# Side-chain substitutions in a minibinder against a Weeksellaceae redox protein

The target was the trifunctional thioredoxin/methionine sulfoxide reductase A/B protein from Weeksellaceae, possibly just one domain of it.

Target sequence: MKTKITALFIFFCSIFTFAQTENTIKSIPEFSFVKMQSEGIFSSKDIKKGKQTLIVLYSPTCIHCQLALNHFSNNYEEHLKNTQIILVSEYEAKDAIPFLKEHAPNFVNNKNVELLYDSNYEFGPIFQPTSIPTFYLFDKDQNLVTIKKGSVEANQIFKYLK

The starting design was an 84-residue minibinder with four helices.

Starting sequence: DVFADVLAEFFRILRRDRDPRLYLYFRWFLYALRNADPDDRRYWFERFLLRVLRDAPDRDREDYERRFREAYERLLRELRRRRR

Co-folded model of the target and the binder:
Amino acid sequence: MKTKITALFIFFCSIFTFAQTENTIKSIPEFSFVKMQSEGIFSSKDIKKGKQTLIVLYSPTCIHCQLALNHFSNNYEEHLKNTQIILVSEYEAKDAIPFLKEHAPNFVNNKNVELLYDSNYEFGPIFQPTSIPTFYLFDKDQNLVTIKKGSVEANQIFKYLK
Amino acid sequence: DVFADVLAEFFRILRRDRDPRLYLYFRWFLYALRNADPDDRRYWFERFLLRVLRDAPDRDREDYERRFREAYERLLRELRRRRR
């Protein structure tokens, strides 16, 4: 009884603190995710300064993700070819790659795009998304520019690209 | 406090696993539940459930799924009551 109450109170205080805080991302957080199209890990340290970075949480089961990523893919050459793009899924390559090939083909086999699998379910605690999809845009110095979520229209991101 | 009771139920099920990463994921999941649109809450719950079941002993998996779904349904009922 006492142990349950004490543990619940401590956990409650910790959760309450996190649950009440706004998303506080100010720069690209530290992360490591599994590459989908090659062996190994891609980490935040592999992101080079000097280019804007777009990090996207998506799911192959998500209609809003399908629609948004299709729009970004169709406008890749005009708007995104100078942007580092990182697509993170909680689904494995066997589900994510067919989805991207069908709906966002310009993001597959593209050297400016990293396709990553969050095998340990760490994207949530690190990036604290509340919607899917969620788009995080960072500037050339890796500072946060904007977060867009849910039914994202691509022009909401394109206006910040250089 | 119904929200505290739901948390206690989650903790009762999770206490055997002292994985720090699951603990951090659970804290974020509760943040997402409070701040997400209703349609996204179901998505986050299903992801959380898959994470829990991934590490569950085979013999406990069905019981864990049932308990978490029951706790989630209780939470949703409480959230609807408070909107009144």
């Amino acid at each position: 009884m006492k142990t349950k109450i004490t543990a619940l109170f401590i956990f409650f205080c910790s959760i309450f603190t996190f649950a009440q805080t706004e998303n506080t991302i100010k720069s690209i957080p530290e992360f490591s995710f599994v590459k989908m199209q090659s062996e190994g890990i891609f980490s935040s340290k592999d992101i080079k300064k000097g280019k804007q970075t777009l990090i996207v949480l998506y799911s192959p089961t998500c209609i809003h993700c399908q629609l948004a990523l299709n729009h970004f893919s169709n406008n890749y050459e005009e708007h995104l070819k100078n942007t580092q793009i990182i697509l993170v899924s909680e689904y494995e390559a066997k589900d994510a790659i067919p989805f991207l090939k069908e709906h966002a083909p310009n993001f597959v086999n593209n050297k400016n795009v990293e396709l990553l699998y969050d095998s340990n379910y760490e994207f949530g605690p690190i990036f604290q998304p509340t919607s899917i999809p969620t788009f995080y845009l960072f500037d050339k110095d890796q500072n946060l520019v904007t977060i867009k979520k849910g039914s994202v229209e691509a022009n909401q991101i394109f206006k910040y690209l250089k | 406090d119904v929200f505290a009771d739901v948390l206690a139920e989650f903790f009762r099920i999770l206490r055997r696993d002292r994985d720090p990463r699951l603990y951090l994921y659970f804290r974020w999941f509760l943040y997402a539940l409070r701040n997400a649109d209703p349609d996204d809450r179901r998505y986050w719950f299903e992801r959380f459930l898959l994470r829990v079941l991934r590490d569950a002993p085979d013999r406990d998996r069905e019981d864990y799924e049932r308990r978490f779904r029951e706790a989630y349904e209780r939470l949703l009922r409480e959230l609807r009551r408070r909107r009144r």

The target's site combined a helical stretch (Glu122, Gly124, Pro125) with loops, chiefly Ser59, Glu90–Tyr91, Ser119–Tyr121 and Gln128–Ile132. Every structure and outcome here was computed, and none was confirmed by experiment. Each mutant carried substitutions in the binder and was compared with the baseline, the best design up to that point.

## 1. Phe26Tyr/Ala32Lys

With Phe26Tyr/Ala32Lys in place, the binder was predicted to fall far short of the baseline. Both positions lay in helix 2, where Phe26 had no stable contact and Ala32 grazed the target's Pro129 and Thr130. The mutant could not be placed reliably. A long, charged lysine may have crowded that loop, although the tyrosine could also have contributed.

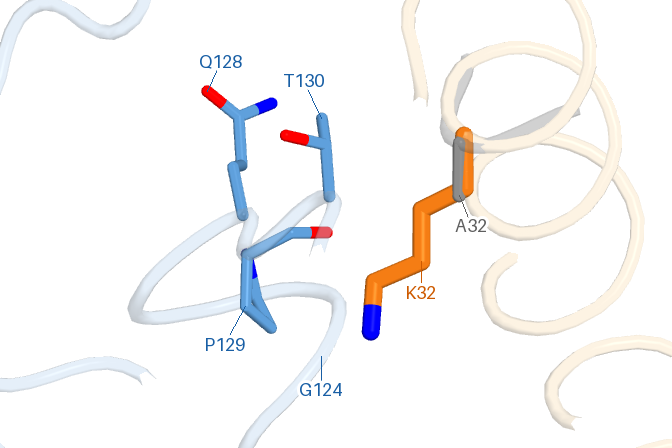
Ala32Lys, laid onto the earlier pose near target Gln128, Pro129 and Thr130, with the old side chain gray, the new one orange and target residues blue. These views use one predicted model apiece and draw its polar contacts as dashes; the text counts only contacts that most of the models share.

## 2. Trp28Ala

Trp28Ala yielded a much looser binder in the prediction. From helix 2, Trp28 had rested against the target's Gly124, Pro125, Gln128 and Pro129 and hydrogen-bonded to the backbone of Gly124 and Pro129. Alanine left no dependable binding mode. Glycine and proline offer good surfaces for a flat ring, so this single substitution probably removed an anchor.

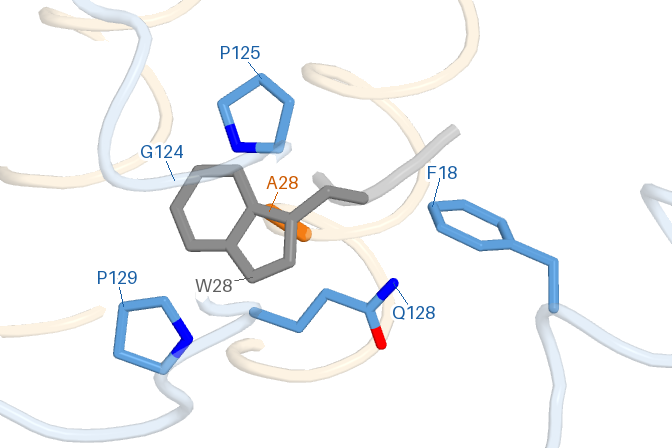
Trp28Ala beside target Gly124, Pro125, Gln128 and Pro129.

## 3. Trp28Glu/Ala36Val

The predicted outcome for Trp28Glu/Ala36Val was a large loss of affinity. Again no convincing pose emerged. Glutamate put a charge where the ring had covered the target's Gly124 and Pro125, while valine enlarged a loop residue that had touched the target's Thr130. Given the previous mutant, losing tryptophan was probably explanation enough.

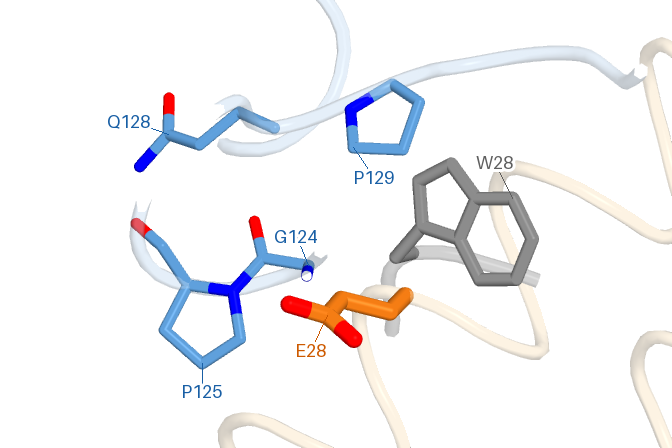
Trp28Glu beside target Gly124, Pro125, Gln128 and Pro129.

## 4. Tyr31Asn/Asp63Glu

Per the model, Tyr31Asn/Asp63Glu probably lowered affinity. Tyr31 in helix 2 had lain against the target's Ala19, Gln128 and Thr130, but the shorter asparagine only brushed Ala19 and Thr130. The binder's Ala36 also lost its contact with Thr130. Position 63 in helix 4 stayed off the interface, making the missing ring the likelier, though unisolated, cause.

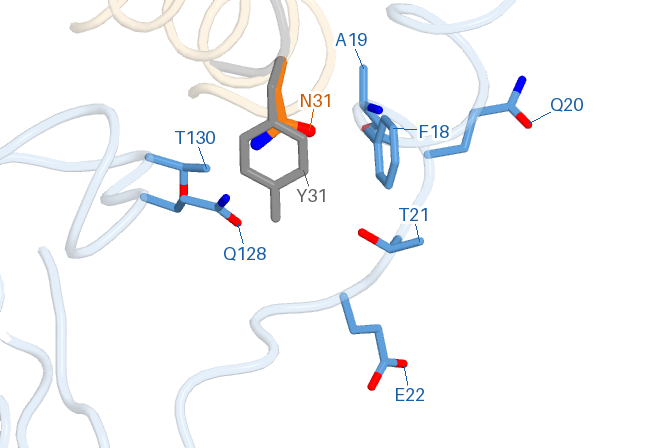
Tyr31Asn near target Ala19, Gln128 and Thr130.

## 5. Leu7Arg/Tyr25Trp

For the Leu7Arg/Tyr25Trp mutant, predicted affinity stayed about level. Arginine gave up the contact between Leu7 in helix 1 and the target's Phe12. In helix 2, tryptophan kept tyrosine's packing against the target's Tyr121 and Pro125 and added a hydrogen bond to the Tyr121 backbone. The pose shifted: binder Arg47 settled against target Glu90, while binder Tyr31 and Ala36 left target Gln128 and Thr130, respectively. Gains and losses may have cancelled.

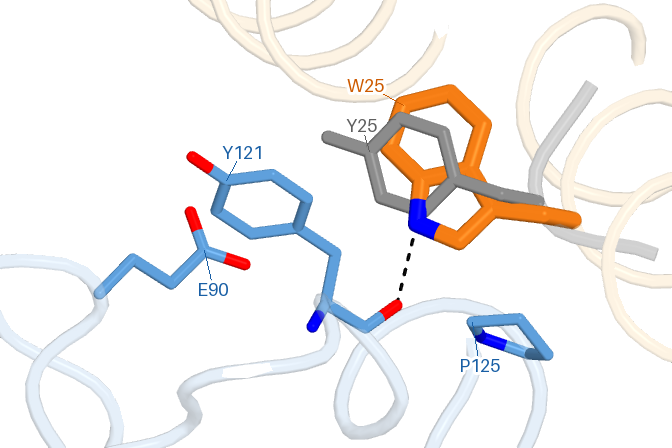
Tyr25Trp near target Glu90, Tyr121 and Pro125.

## 6. Phe26Ser/Arg54Gln

With Phe26Ser/Arg54Gln in place, the modelled binder roughly matched the baseline. Position 26 remained out of contact. Arg54 in helix 3 had hydrogen-bonded to the backbone of the target's Ser119, whereas glutamine only skimmed Ser119 and Tyr121. Binder Tyr31 also parted from target Gln128, and binder Ala36 from target Thr130. The contacts did not explain why these losses cost so little.

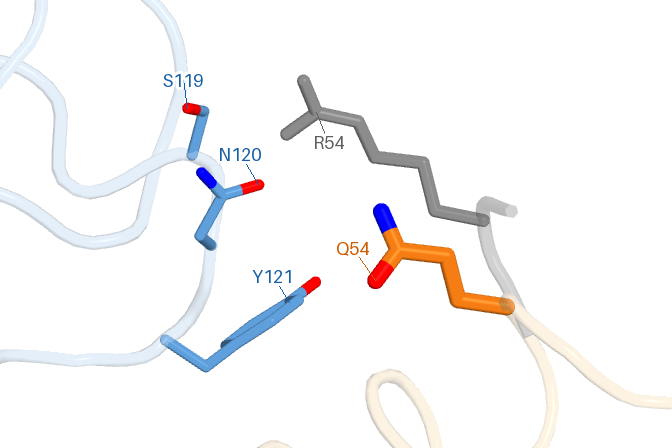
Arg54Gln beside target Ser119, Asn120 and Tyr121.

## 7. Arg54Ile

Arg54Ile gave a binder predicted to hold the target more loosely. Isoleucine, whose side chain cannot form hydrogen bonds, traded the bond to the target's Ser119 for packing against its Tyr121. The binder's Arg47 and Leu50 also gathered on that ring, while its Tyr25 came away. The new nonpolar contacts apparently did not repay the lost ones.

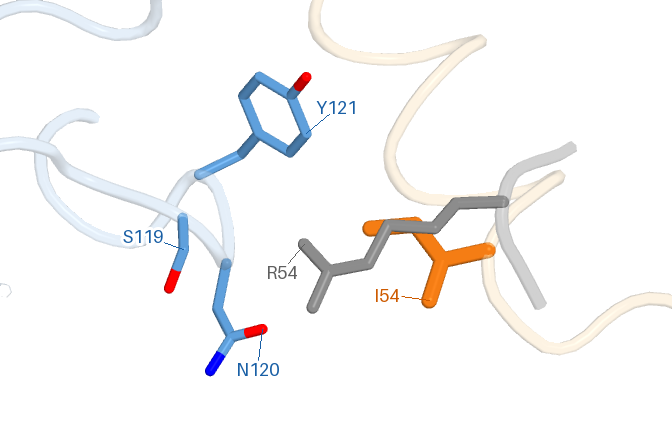
Arg54Ile beside target Ser119, Asn120 and Tyr121.

## 8. Ala4Arg/Tyr31Leu

For Ala4Arg/Tyr31Leu, the calculation indicated a loss of affinity. Ala4 in helix 1 had made no lasting contact, while Tyr31 had reached the target's Ala19, Gln128 and Thr130. The mutant's placement was uncertain. Leucine, like asparagine, may have lacked the ring's reach and flat face, but an effect of the new arginine could not be excluded.

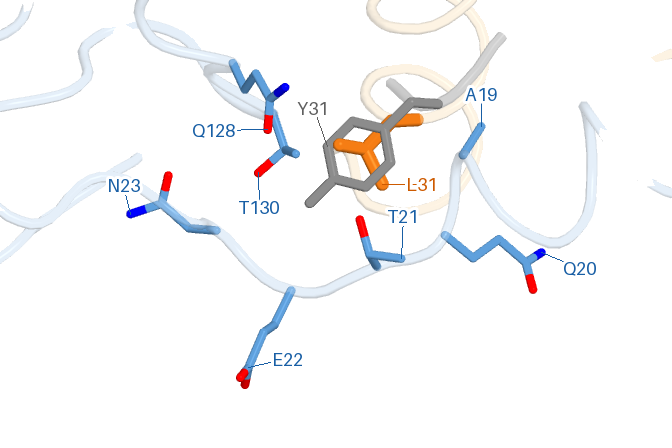
Tyr31Leu near target Ala19, Gln128 and Thr130.

## 9. Ala36Gln/Arg47Trp

According to the model, Ala36Gln/Arg47Trp probably reduced affinity. Arg47 in helix 3 had formed a salt bridge with the target's Glu90, and had both hydrogen-bonded to and leaned on its Tyr91. Tryptophan removed the positive charge, glutamine added bulk beside the target's Thr130, and no trustworthy pose remained. Either substitution could have been responsible.

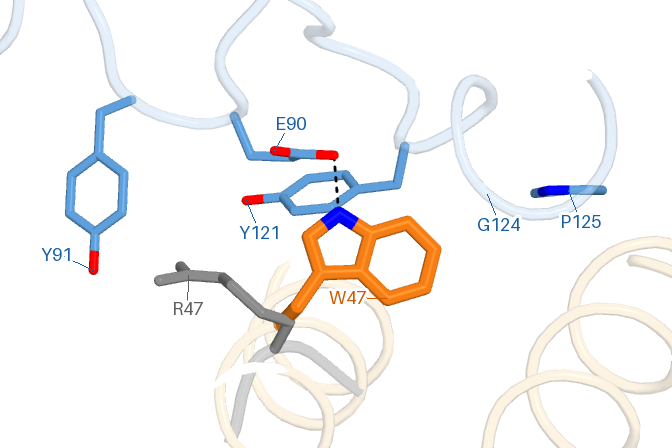
Arg47Trp near target Glu90, Tyr91 and Tyr121.

## 10. Phe3Glu

For the Phe3Glu mutant, computed affinity rose, and it became the baseline. Neither side chain at this helix 1 position touched the target consistently. Elsewhere, the binder's Arg47 moved its packing from the target's Tyr91 to Glu90, which hardly accounted for the gain. Glutamate often suits the start of a helix, where it complements the helix dipole, so the benefit may have been indirect.

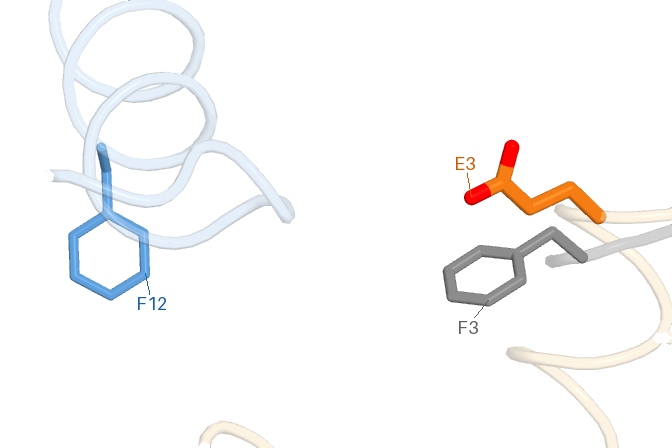
Phe3Glu near target Phe12.

## 11. Arg54Gln

With Arg54Gln in place, the binder appeared in the model to underperform the new baseline. Arg54 had been bonding to the backbone of the target's Ser119 and lying against its Tyr121; glutamine scarcely reached either. The binder's Arg47 regained a hydrogen bond and packing with the target's Tyr91, evidently without compensating. Glutamine had been tolerated alongside Phe26Ser before Phe3Glu was adopted, so its cost seemed to depend on context.

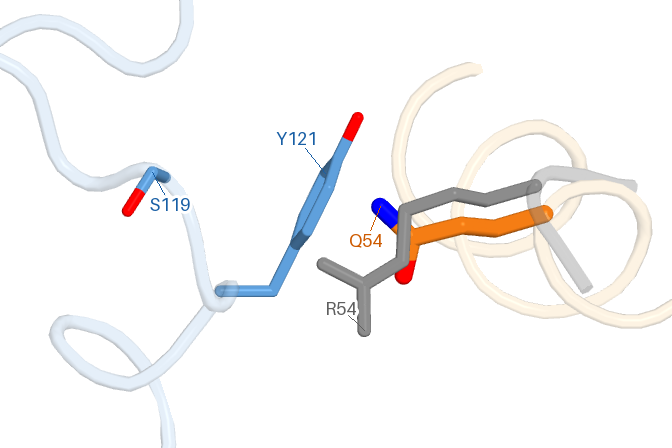
Arg54Gln beside target Ser119 and Tyr121, with the old binder laid onto the new pose.

## 12. Val2Leu/Arg82Ala

Val2Leu/Arg82Ala yielded a binder predicted to be about equivalent to the baseline. The positions lay at opposite ends of the chain, in helices 1 and 4, and neither engaged the target steadily before or after. That fitted the neutral outcome, and the pair was not kept.

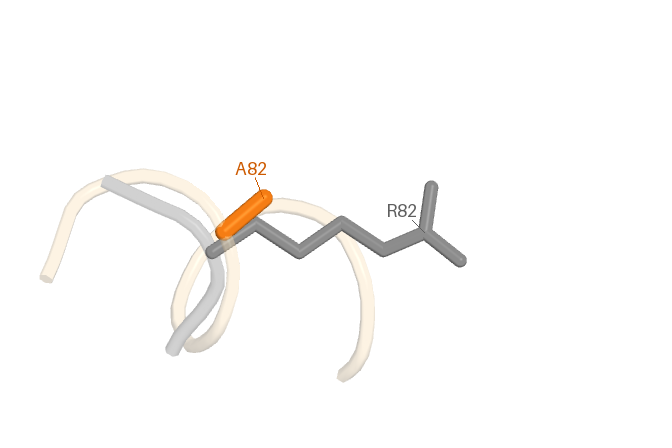
Arg82Ala, with no target residue close enough to be drawn.

## 13. Arg54Gln/Arg82Ala

The computed result for Arg54Gln/Arg82Ala was a drop in affinity. Glutamine again lost the hydrogen bond to the target's Ser119 and kept only a glancing contact with its Tyr121. Position 82 remained clear of the target. Since Arg54Gln alone had also set this baseline back, it was the probable cause.

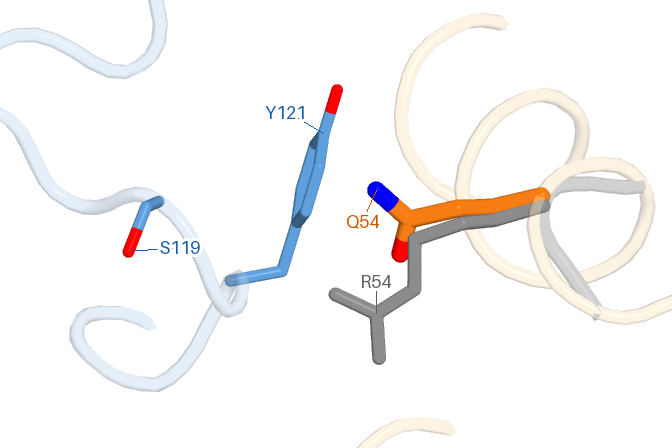
Arg54Gln near target Ser119 and Tyr121, with the old binder laid onto the new pose.

## 14. Val2Leu/Trp44Phe

Per the model, Val2Leu/Trp44Phe probably boosted affinity greatly, and both substitutions joined Phe3Glu in the baseline. Trp44 in helix 3 had covered the target's Pro129 through Ile132 and hydrogen-bonded to the Thr130 backbone. Phenylalanine lost that bond and touched only Thr130 and Ser131. The pose shifted, with binder Arg47 returning to target Tyr91 and binder Tyr31 leaving target Gln128.

Position 2 still made no stable contact, and Val2Leu had been neutral alongside Arg82Ala. This pointed to Trp44Phe, although it was never tried alone. The smaller ring may have let the helices seat better, even though it touched less of the target.

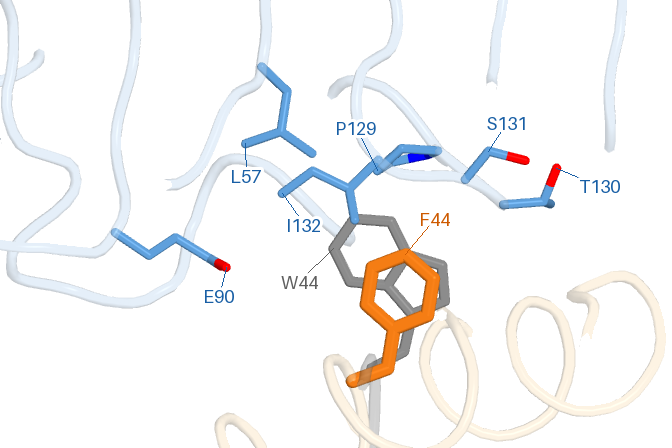
Trp44Phe beside target Pro129, Thr130, Ser131 and Ile132.

## 15. Ala56Ser/Arg82Ala

For the Ala56Ser/Arg82Ala mutant, predicted affinity fell sharply. Neither position held a contact before or after, yet the pose moved and the binder's Arg47 came off the target's Tyr91. The contacts alone did not explain so large a drop. Arg82Ala had earlier been part of a neutral pair, so serine may have disturbed the loop following helix 3.

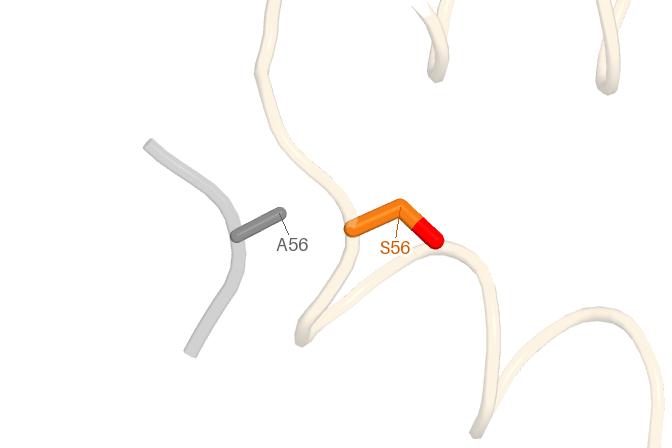
Ala56Ser, with the old binder laid onto the new pose and no target residue close enough to be drawn.

## 16. Asn35Tyr/Arg47Leu

With Asn35Tyr/Arg47Leu in place, the binder was predicted to trail the baseline. Tyrosine in helix 2 preserved asparagine's contact with the target's Thr130. Arg47 had packed against the target's Glu90 and Tyr91 and hydrogen-bonded to the Glu90 backbone; leucine only packed, against Glu90 and Tyr121. The binder's Tyr43 also lost its hydrogen bond to Glu90. Leaving that acidic residue without these polar partners was a plausible cause, though neither substitution was isolated.

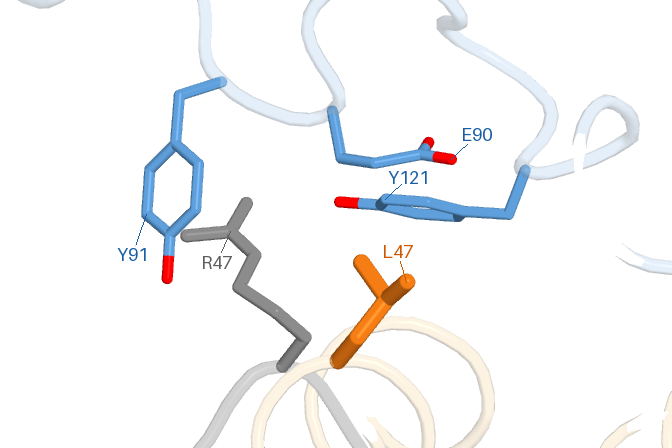
Arg47Leu near target Glu90, Tyr91 and Tyr121.

## What the target wanted from a binder

The best design was Val2Leu/Phe3Glu/Trp44Phe, with a confidently modelled interface and much higher predicted affinity than the starting design.

Final sequence: DLEADVLAEFFRILRRDRDPRLYLYFRWFLYALRNADPDDRRYFFERFLLRVLRDAPDRDREDYERRFREAYERLLRELRRRRR

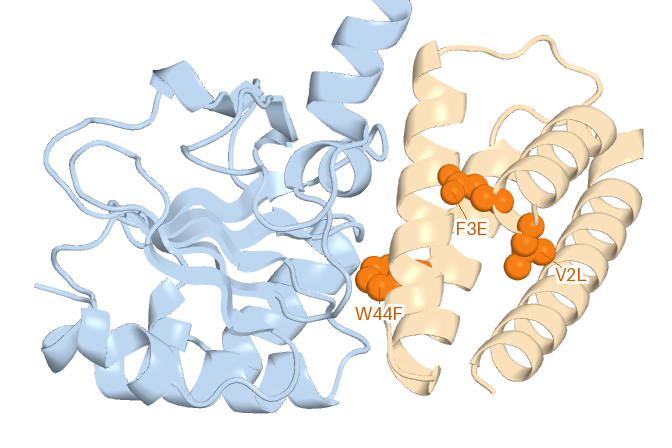
The final complex, with the target pale blue, the binder pale orange and side chains that differ from the start as orange spheres.

Helices 2 and 3 carried the final interface. In helix 2, the predictions favored aromatic rings: Trp28 over the target's Gly124, Pro125, Gln128 and Pro129, Tyr31 against its Thr130, and Tyr25 against its Tyr121 and Pro125, where tryptophan also seemed acceptable. The binder's Arg21 formed a salt bridge with the target's Glu122, and its Asn35 touched Thr130.

In helix 3, they favored the compact ring of Phe44 against the target's Thr130 and Ser131, with hydrogen-bond donors, Tyr43 and Arg47, facing its Glu90. Binder Tyr43 also rested on target Ser59 and Ile132, binder Asp40 on target Ser131, and binder Arg51 on target Tyr121. Arginine was the safest choice at binder position 54, although it made no steady contact in the final pose. Away from the interface, glutamate was preferred at position 3.

The predictions argued most clearly against removing the binder's Trp28. Less firmly, because the substitutions came in pairs, they disfavored nonaromatic residues at position 31, nonpolar ones at 47, added bulk at 32 or 36, and serine at 56.